User: The target is 8-oxo-dGTP diphosphatase from Bacillaceae.

Target sequence: MQRVTNCLIIKGEEVLLLKKPRRGWYAMPGGKMEAGESVYESVIREVREETGLTIIGPQLSSVATMTKASASAALKEWMMFTFITDRFSGELVDESPEGELEWIPISEIDSIPTAPSDRFIHQALLTKKKRLYASFDLDEDDQLNDYRVNEQ

Starting minibinder: QPPITNEQIERFLDAVLDDIEDFNDEEVYEQAGAKYEEYRAELEAQGETLSPEAQRLKQEFEEAYAEYLRRQ

Predicted starting complex, target first:
Amino acid sequence: MQRVTNCLIIKGEEVLLLKKPRRGWYAMPGGKMEAGESVYESVIREVREETGLTIIGPQLSSVATMTKASASAALKEWMMFTFITDRFSGELVDESPEGELEWIPISEIDSIPTAPSDRFIHQALLTKKKRLYASFDLDEDDQLNDYRVNEQ
Amino acid sequence: QPPITNEQIERFLDAVLDDIEDFNDEEVYEQAGAKYEEYRAELEAQGETLSPEAQRLKQEFEEAYAEYLRRQ
């Protein structure tokens, strides 16, 4: 089972997102966990690689099981571990190979293009200030076929 | 079994290219390539050729795979 770690990085009333170049959806900085890493080590490494920032004290705030009917007919299944922090050091890179980095006002997060499952994460972590536990079932276009969520 | 169409091949390749943004693994390229060849063979058996859009998407896929291999 694939494991993914990502992070909501907050500066004041803004959150750092990455606009994917092909699809144009904004995503949380993150990526594939490597063998032998903890989820904590993975998220710090991924954020540094993609953004140039070193996040400090990230808190695990969402765990989701993701399933997707792949276009290649293989069912994809992965776990997604989402952290949040407002502490970091370093400077943003000018260009990320993963896409364009932007500070997005949190008040605008519902109006930008994102994966439908990410909207649940944004609402829970940024608006409601709750932890999220979820199962998201995606079609081949990343639209939700079904979901189950618990907020704490 | 319904016939394969160029639109279905276009949607398939488009979805594969989106998947690559999130999962850039050799298995994704190999599985998608094999499925594409199945679809292409079915299309040819029906007496049809790839649309210009399907050709463009296939070229984009091949370029992505070549770039992936260069980074190994």

Expert: All structures and binding outcomes here are computed predictions, not measurements.

User: Binder Ala15 grazes target Ala71 and Glu140, and Leu17 rests on target Arg22. Is A15Y + L17E a stronger binder, a weaker one, or no different?

Expert: Weaker, by prediction. No reliable pose emerges, so contacts cannot explain why. The starting design remains the template, the best design so far.

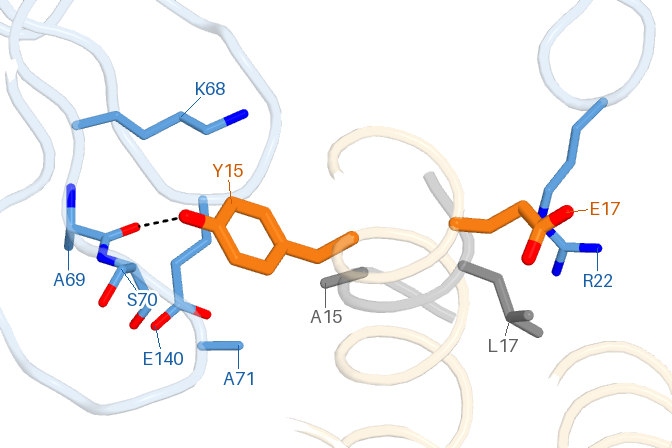
A15Y + L17E near target Arg22, Ala71 and Glu140, with old side chains gray, new ones orange and target residues blue. In every panel, a dashed line is a polar contact in that particular model; the text counts only contacts that most of the models share.

User: Glu21 lies against target Lys20 and Arg22, hydrogen bonding to the latter's backbone, and Phe23 meets target Trp78. True or false: E21D + F23L would cost some binding.

Expert: True, a loss is predicted, and the pose is uncertain. Either smaller side chain may fall short of its partners.

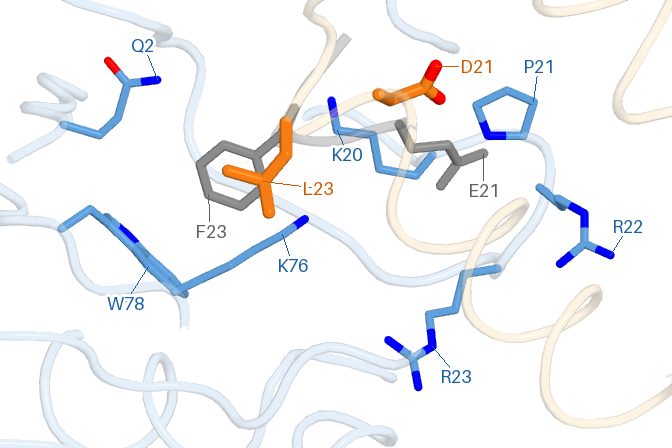
E21D + F23L overlaid on the template's pose, near target Lys20, Arg22 and Trp78.

User: Phe12 rests on target Ala71. Might F12D + E21D, which also alters that backbone-binding glutamate, bind more poorly?

Expert: Yes, poorer binding is expected, with no dependable placement. E21D recurs, but either replacement could be responsible.

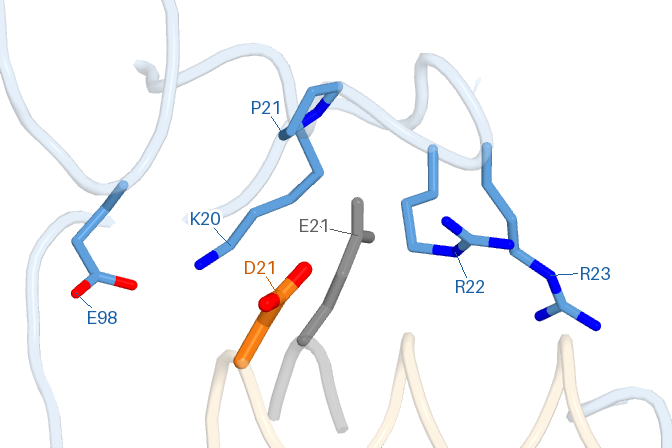
E21D beside target Lys20, Arg22 and Arg23.

User: Asp18 forms salt bridges with target Arg22 and Arg23, and Asp25 with target Lys32. Is complex formation favoured or disfavoured by D18I + D25Q?

Expert: Favoured, in the prediction, and this mutant becomes the template. Ile18 lies against both arginines, Gln25 hydrogen bonds to target Gln2, and Glu21 gains a bond to target Arg23's backbone, although Phe12's contact and a backbone bond from Asp14 disappear. Those salt bridges seem dispensable, but neither replacement can take sole credit.

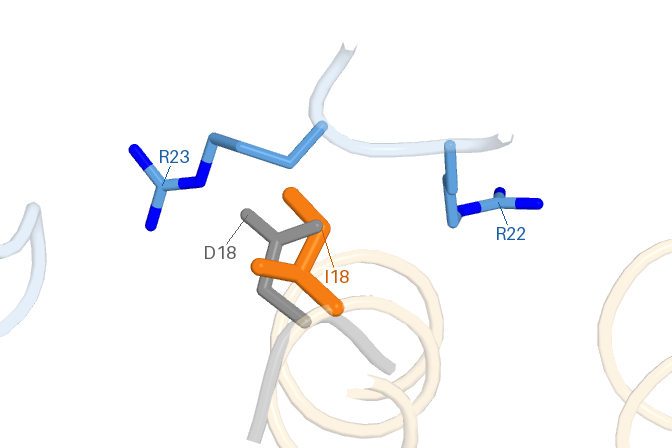
D18I beside target Arg22 and Arg23.

User: I18N changes the isoleucine lying on those arginines. Stronger, weaker, or no change?

Expert: Stronger, as modelled, making it the new template. Asn18 hydrogen bonds to target Arg22 and still touches Arg23. The lost Phe12 and Asp14 contacts return, and Asp19 meets target Leu75. A neutral amide probably suits this spot by adding a hydrogen bond while preserving packing.

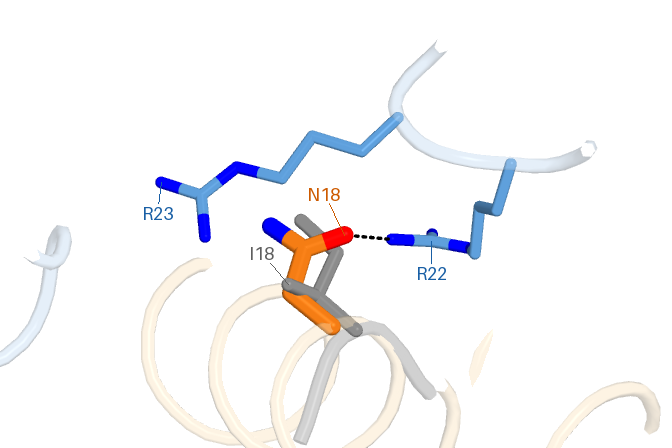
I18N beside target Arg22 and Arg23.

User: Asp14 has a salt bridge and a backbone hydrogen bond with target Arg22, while Phe23 touches target Gln2, Leu75 and Trp78. True or false: D14N + F23L would cost binding.

Expert: True, and the predicted loss is large. Asn14 retains only a hydrogen bond to target Arg22, and Leu23 merely brushes target Val4. Losing the charge pair and the aromatic ring may both matter.

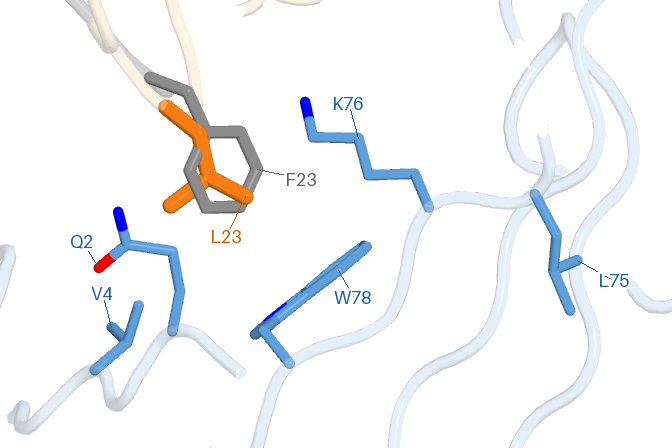
F23L among target Gln2, Val4, Leu75 and Trp78.

User: Asn18 bonds to target Arg22 and leans on Arg23. Might N18L bind more poorly?

Expert: Yes, poorer binding is expected. Leu18 touches both arginines, but its side chain cannot hydrogen bond, and binder Asp14 loses its backbone bond. As with isoleucine, packing alone appears to offer less than the amide.

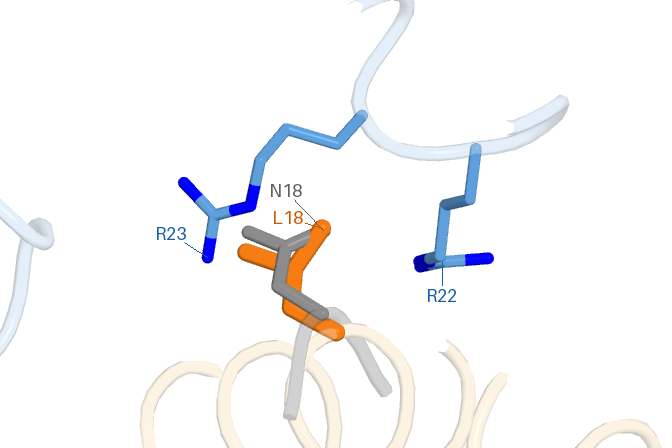
N18L beside target Arg22 and Arg23.

User: Glu21 lies along target Lys20, Pro21 and Arg22, bonding to the backbone of Arg22 and Arg23. Does E21N favour or disfavour the complex?

Expert: The complex is predicted to be strongly disfavoured. Asn21 keeps only the contacts with target Lys20. Glutamate's reach and charge probably let it accept hydrogen bonds from this loop's backbone.

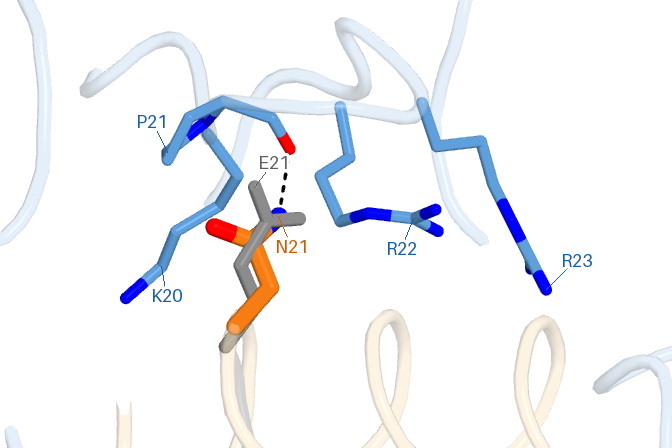
E21N along target Lys20, Pro21, Arg22 and Arg23.

User: Arg11 has no steady contact in the template, and Leu17 rests on target Arg22. Is R11Y + L17W stronger, weaker, or unchanged?

Expert: Much weaker, by prediction. Tryptophan may be too bulky beside the target arginine, but without a trustworthy pose that is a guess.

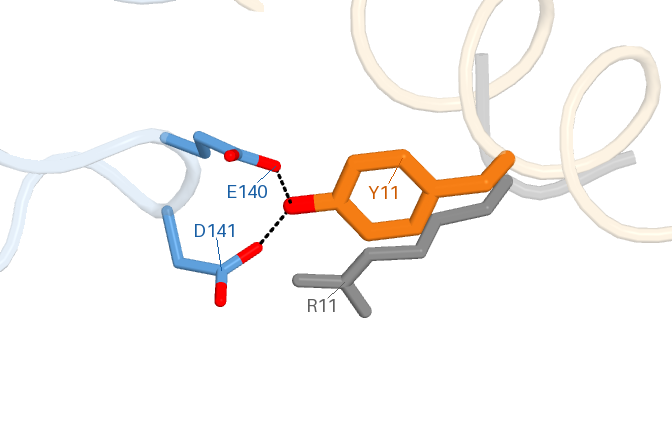
R11Y near target Glu140 and Asp141.

User: Phe12 touches target Ala71, and Gln31 touches target Ala74 and bonds to its backbone. True or false: F12Y + Q31R would cost binding.

Expert: True, computed binding falls. Tyr12 preserves its contact, whereas Arg31 only skims target Ala74 and its neighbours. The lost backbone bond is a plausible cause, though it is not isolated.

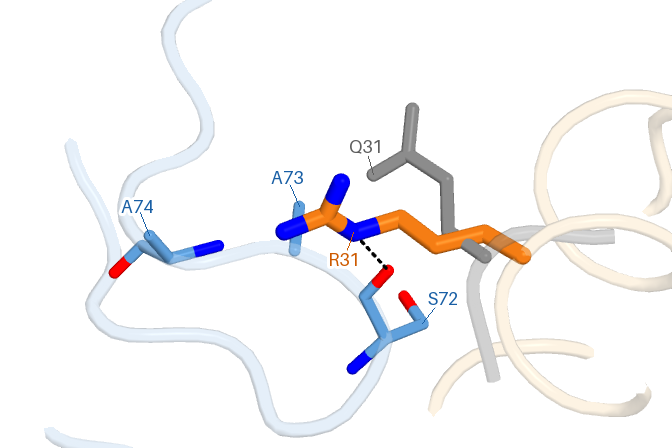
Q31R near target Ser72, Ala73 and Ala74.

User: Arg11 lacks a steady partner, and Ala15 grazes target Ala71 and Glu140. Might R11Y + A15L bind more poorly?

Expert: No, similar binding is expected, and the template stays. Tyr11 hydrogen bonds to target Asp141 and Leu15 settles against target Ala71 and Glu140, without evident benefit. Tolerance of Tyr11 here points toward Trp17 as the earlier problem.

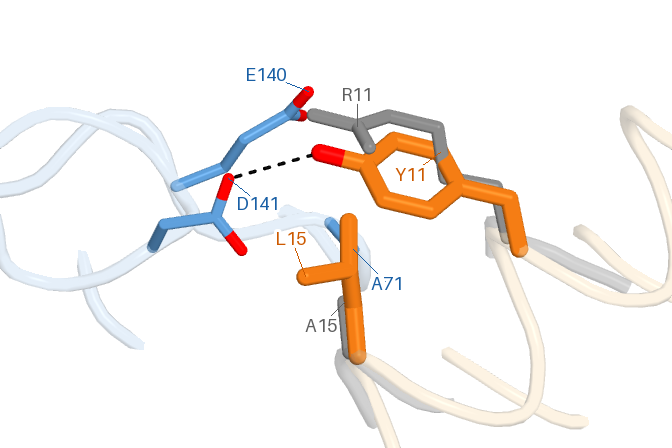
R11Y + A15L near target Ala71, Glu140 and Asp141.

User: Binder Asp22 sits near the like-charged target Asp142. Is complex formation favoured or disfavoured by D22P?

Expert: Heavily disfavoured in the prediction, with no settled pose. Proline removes the charge but restricts the backbone, possibly distorting the first helix's end between binder Glu21 and Phe23.

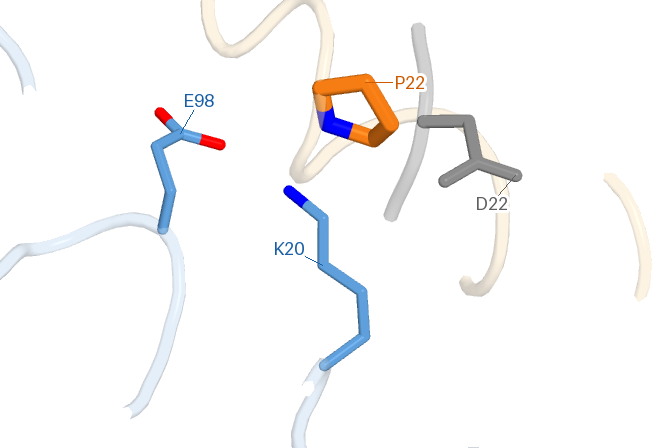
D22P near target Lys20 and Glu98.

User: Leu17 rests on target Arg22, and Glu21 grips that loop's backbone. Where does L17F + E21D belong: stronger, weaker, or no change?

Expert: Far weaker, as computed, and its placement is unresolved. This fits aspartate being too short, although the larger Phe17 may contribute.

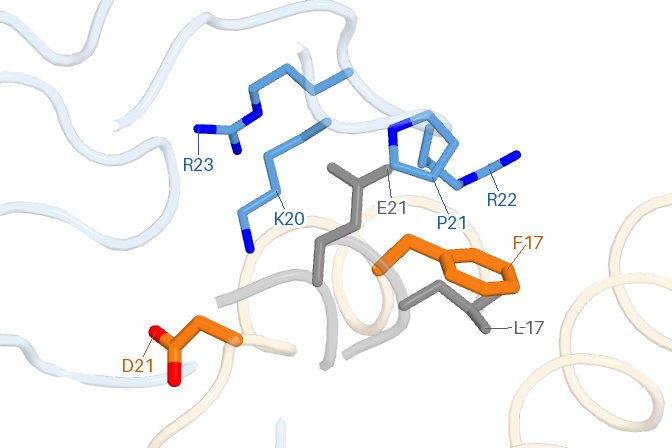
L17F + E21D near target Lys20, Arg22 and Arg23.

User: Phe23 contacts target Gln2, Leu75 and Trp78, while Glu27 scarcely reaches target Ala74. True or false: F23L + E27Q would cost binding.

Expert: True, a large loss is predicted. Leu23 only brushes target Val4 and Lys76, and Gln27 has no stable partner. Every mutant with F23L fares worse, suggesting that this patch needs the broad ring, though the replacement never appears alone.

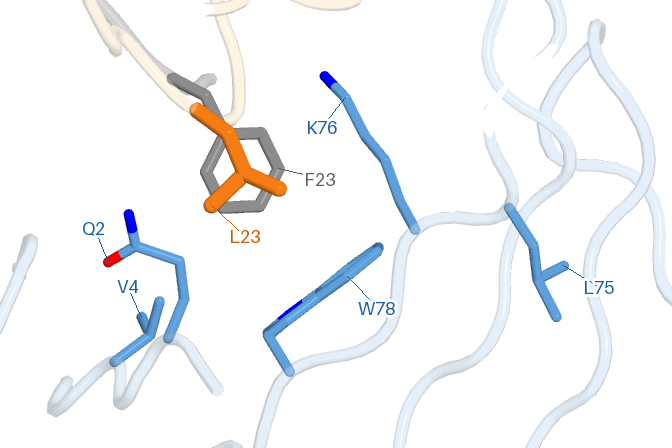
F23L among target Val4, Leu75, Lys76 and Trp78.

User: Asn18 and Glu21 both hydrogen bond to the target's Arg22 loop. Might N18E + E21A bind more poorly?

Expert: Yes, far poorer binding is expected, with no credible pose. Alanine cannot make Glu21's side-chain bonds, and a glutamate at position 18 apparently does not compensate.

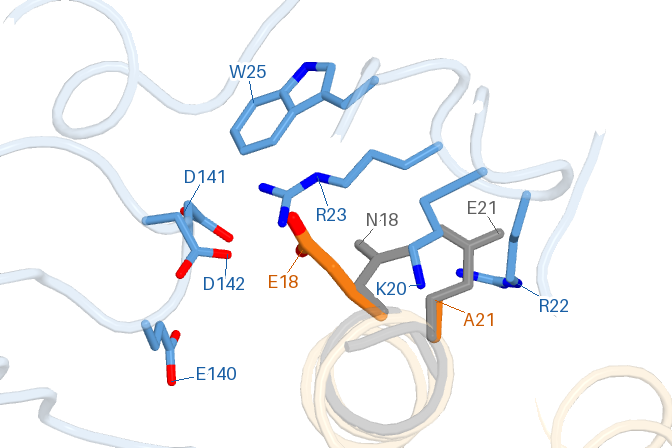
N18E + E21A overlaid on the template's pose, near target Lys20, Arg22 and Arg23.

User: Val28 lies against target Ala74 and Leu75, and Arg71 grazes target Pro97. Does V28I + R71I favour or disfavour the complex?

Expert: It is predicted to favour it, and becomes the template. Ile28 keeps only the target Ala74 contact, Ile71 has no steady partner, and binder Lys35 gains a bond to target Ala71's backbone. The second helix may sit better, but the contacts do not reveal which replacement helps.

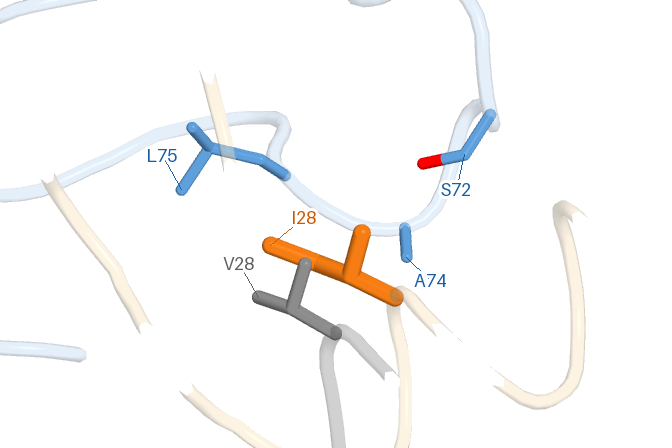
V28I near target Ser72, Ala74 and Leu75.

User: Glu60 forms a salt bridge with target Arg22. Is E60N stronger, weaker, or unchanged?

Expert: Weaker, by prediction. Shorter, neutral Asn60 makes no lasting contact, suggesting that this charge pair from the third helix contributes.

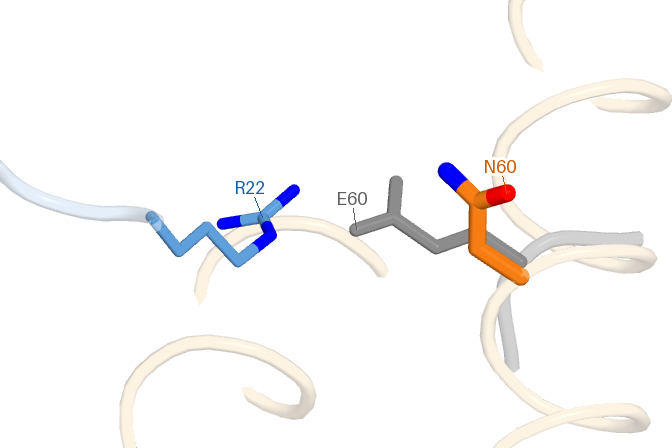
E60N near target Arg22.

User: Asn18 contacts target Arg22 and Arg23, and Ala32 just reaches target Ser72. True or false: N18E + A32Q would cost binding.

Expert: True, modelled binding drops sharply, leaving no reliable pose. An acid at position 18 might be repelled by the target's nearby Glu140 to Asp142 stretch, or Gln32 might crowd the interface.

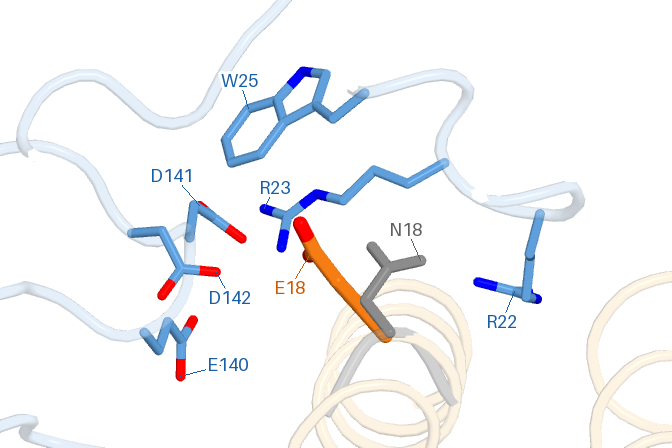
N18E overlaid on the template's pose, near target Arg22, Arg23, Glu140 and Asp142.

User: Ala15 lightly touches target Ala71, Glu140 and Asp141, and Glu60 pairs with target Arg22. Might A15H + E60R bind more poorly?

Expert: Yes, poorer binding is expected. His15 hydrogen bonds to target Glu140 and Asp141, but Arg60 finds no steady partner. Binder Lys35 loses its bond, and Asp22 its salt bridge to target Lys20. Given E60N, losing the acid at position 60 probably contributes.

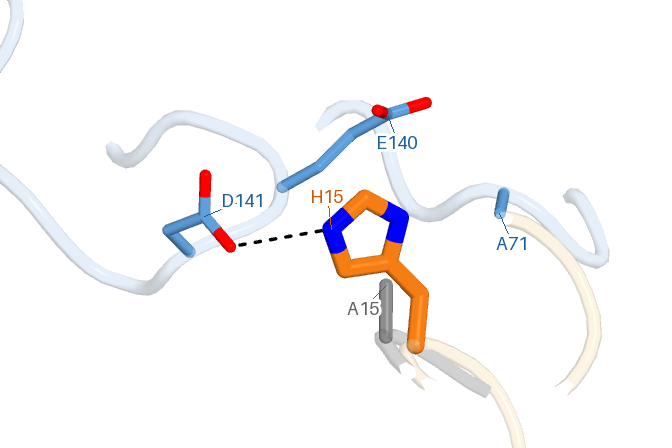
A15H near target Ala71, Glu140 and Asp141.

User: Which design is best overall?

Expert: The template carrying D18N + D25Q + V28I + R71I, predicted to bind far better than the start, with a confidently modelled interface.

Final sequence: QPPITNEQIERFLDAVLNDIEDFNQEEIYEQAGAKYEEYRAELEAQGETLSPEAQRLKQEFEEAYAEYLRIQ

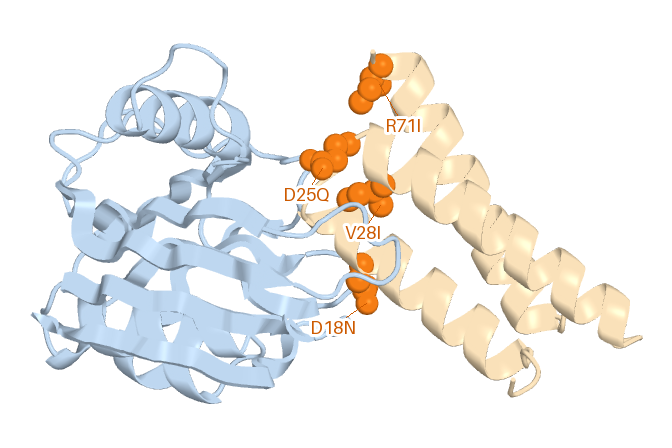
The final complex, with the target pale blue, the binder pale orange and side chains that differ from the start as orange spheres.

User: What does this target want from a binder?

Expert: The predictions favour surrounding the target's Lys20 to Arg23 segment. Single replacements support a long acid, Glu21, to reach its backbone, a neutral amide, Asn18, to hydrogen bond with target Arg22, and Glu60 to pair with that arginine. Paired replacements suggest, less firmly, keeping acidic Asp14 and moderately sized, hydrophobic Leu17 there too.

Elsewhere, they favour aromatic Phe23 against target Leu75 and Trp78. The best design also sets Gln25 by target Gln2, Phe12 on target Ala71, and Ile28 and Gln31 on target Ala74, though their separate contributions are unknown.

The predictions argue against shortening binder positions 21 or 23, proline at 22, leucine at 18 and removing the acid at 60, and more tentatively against glutamate at 18 or aromatic bulk at 17.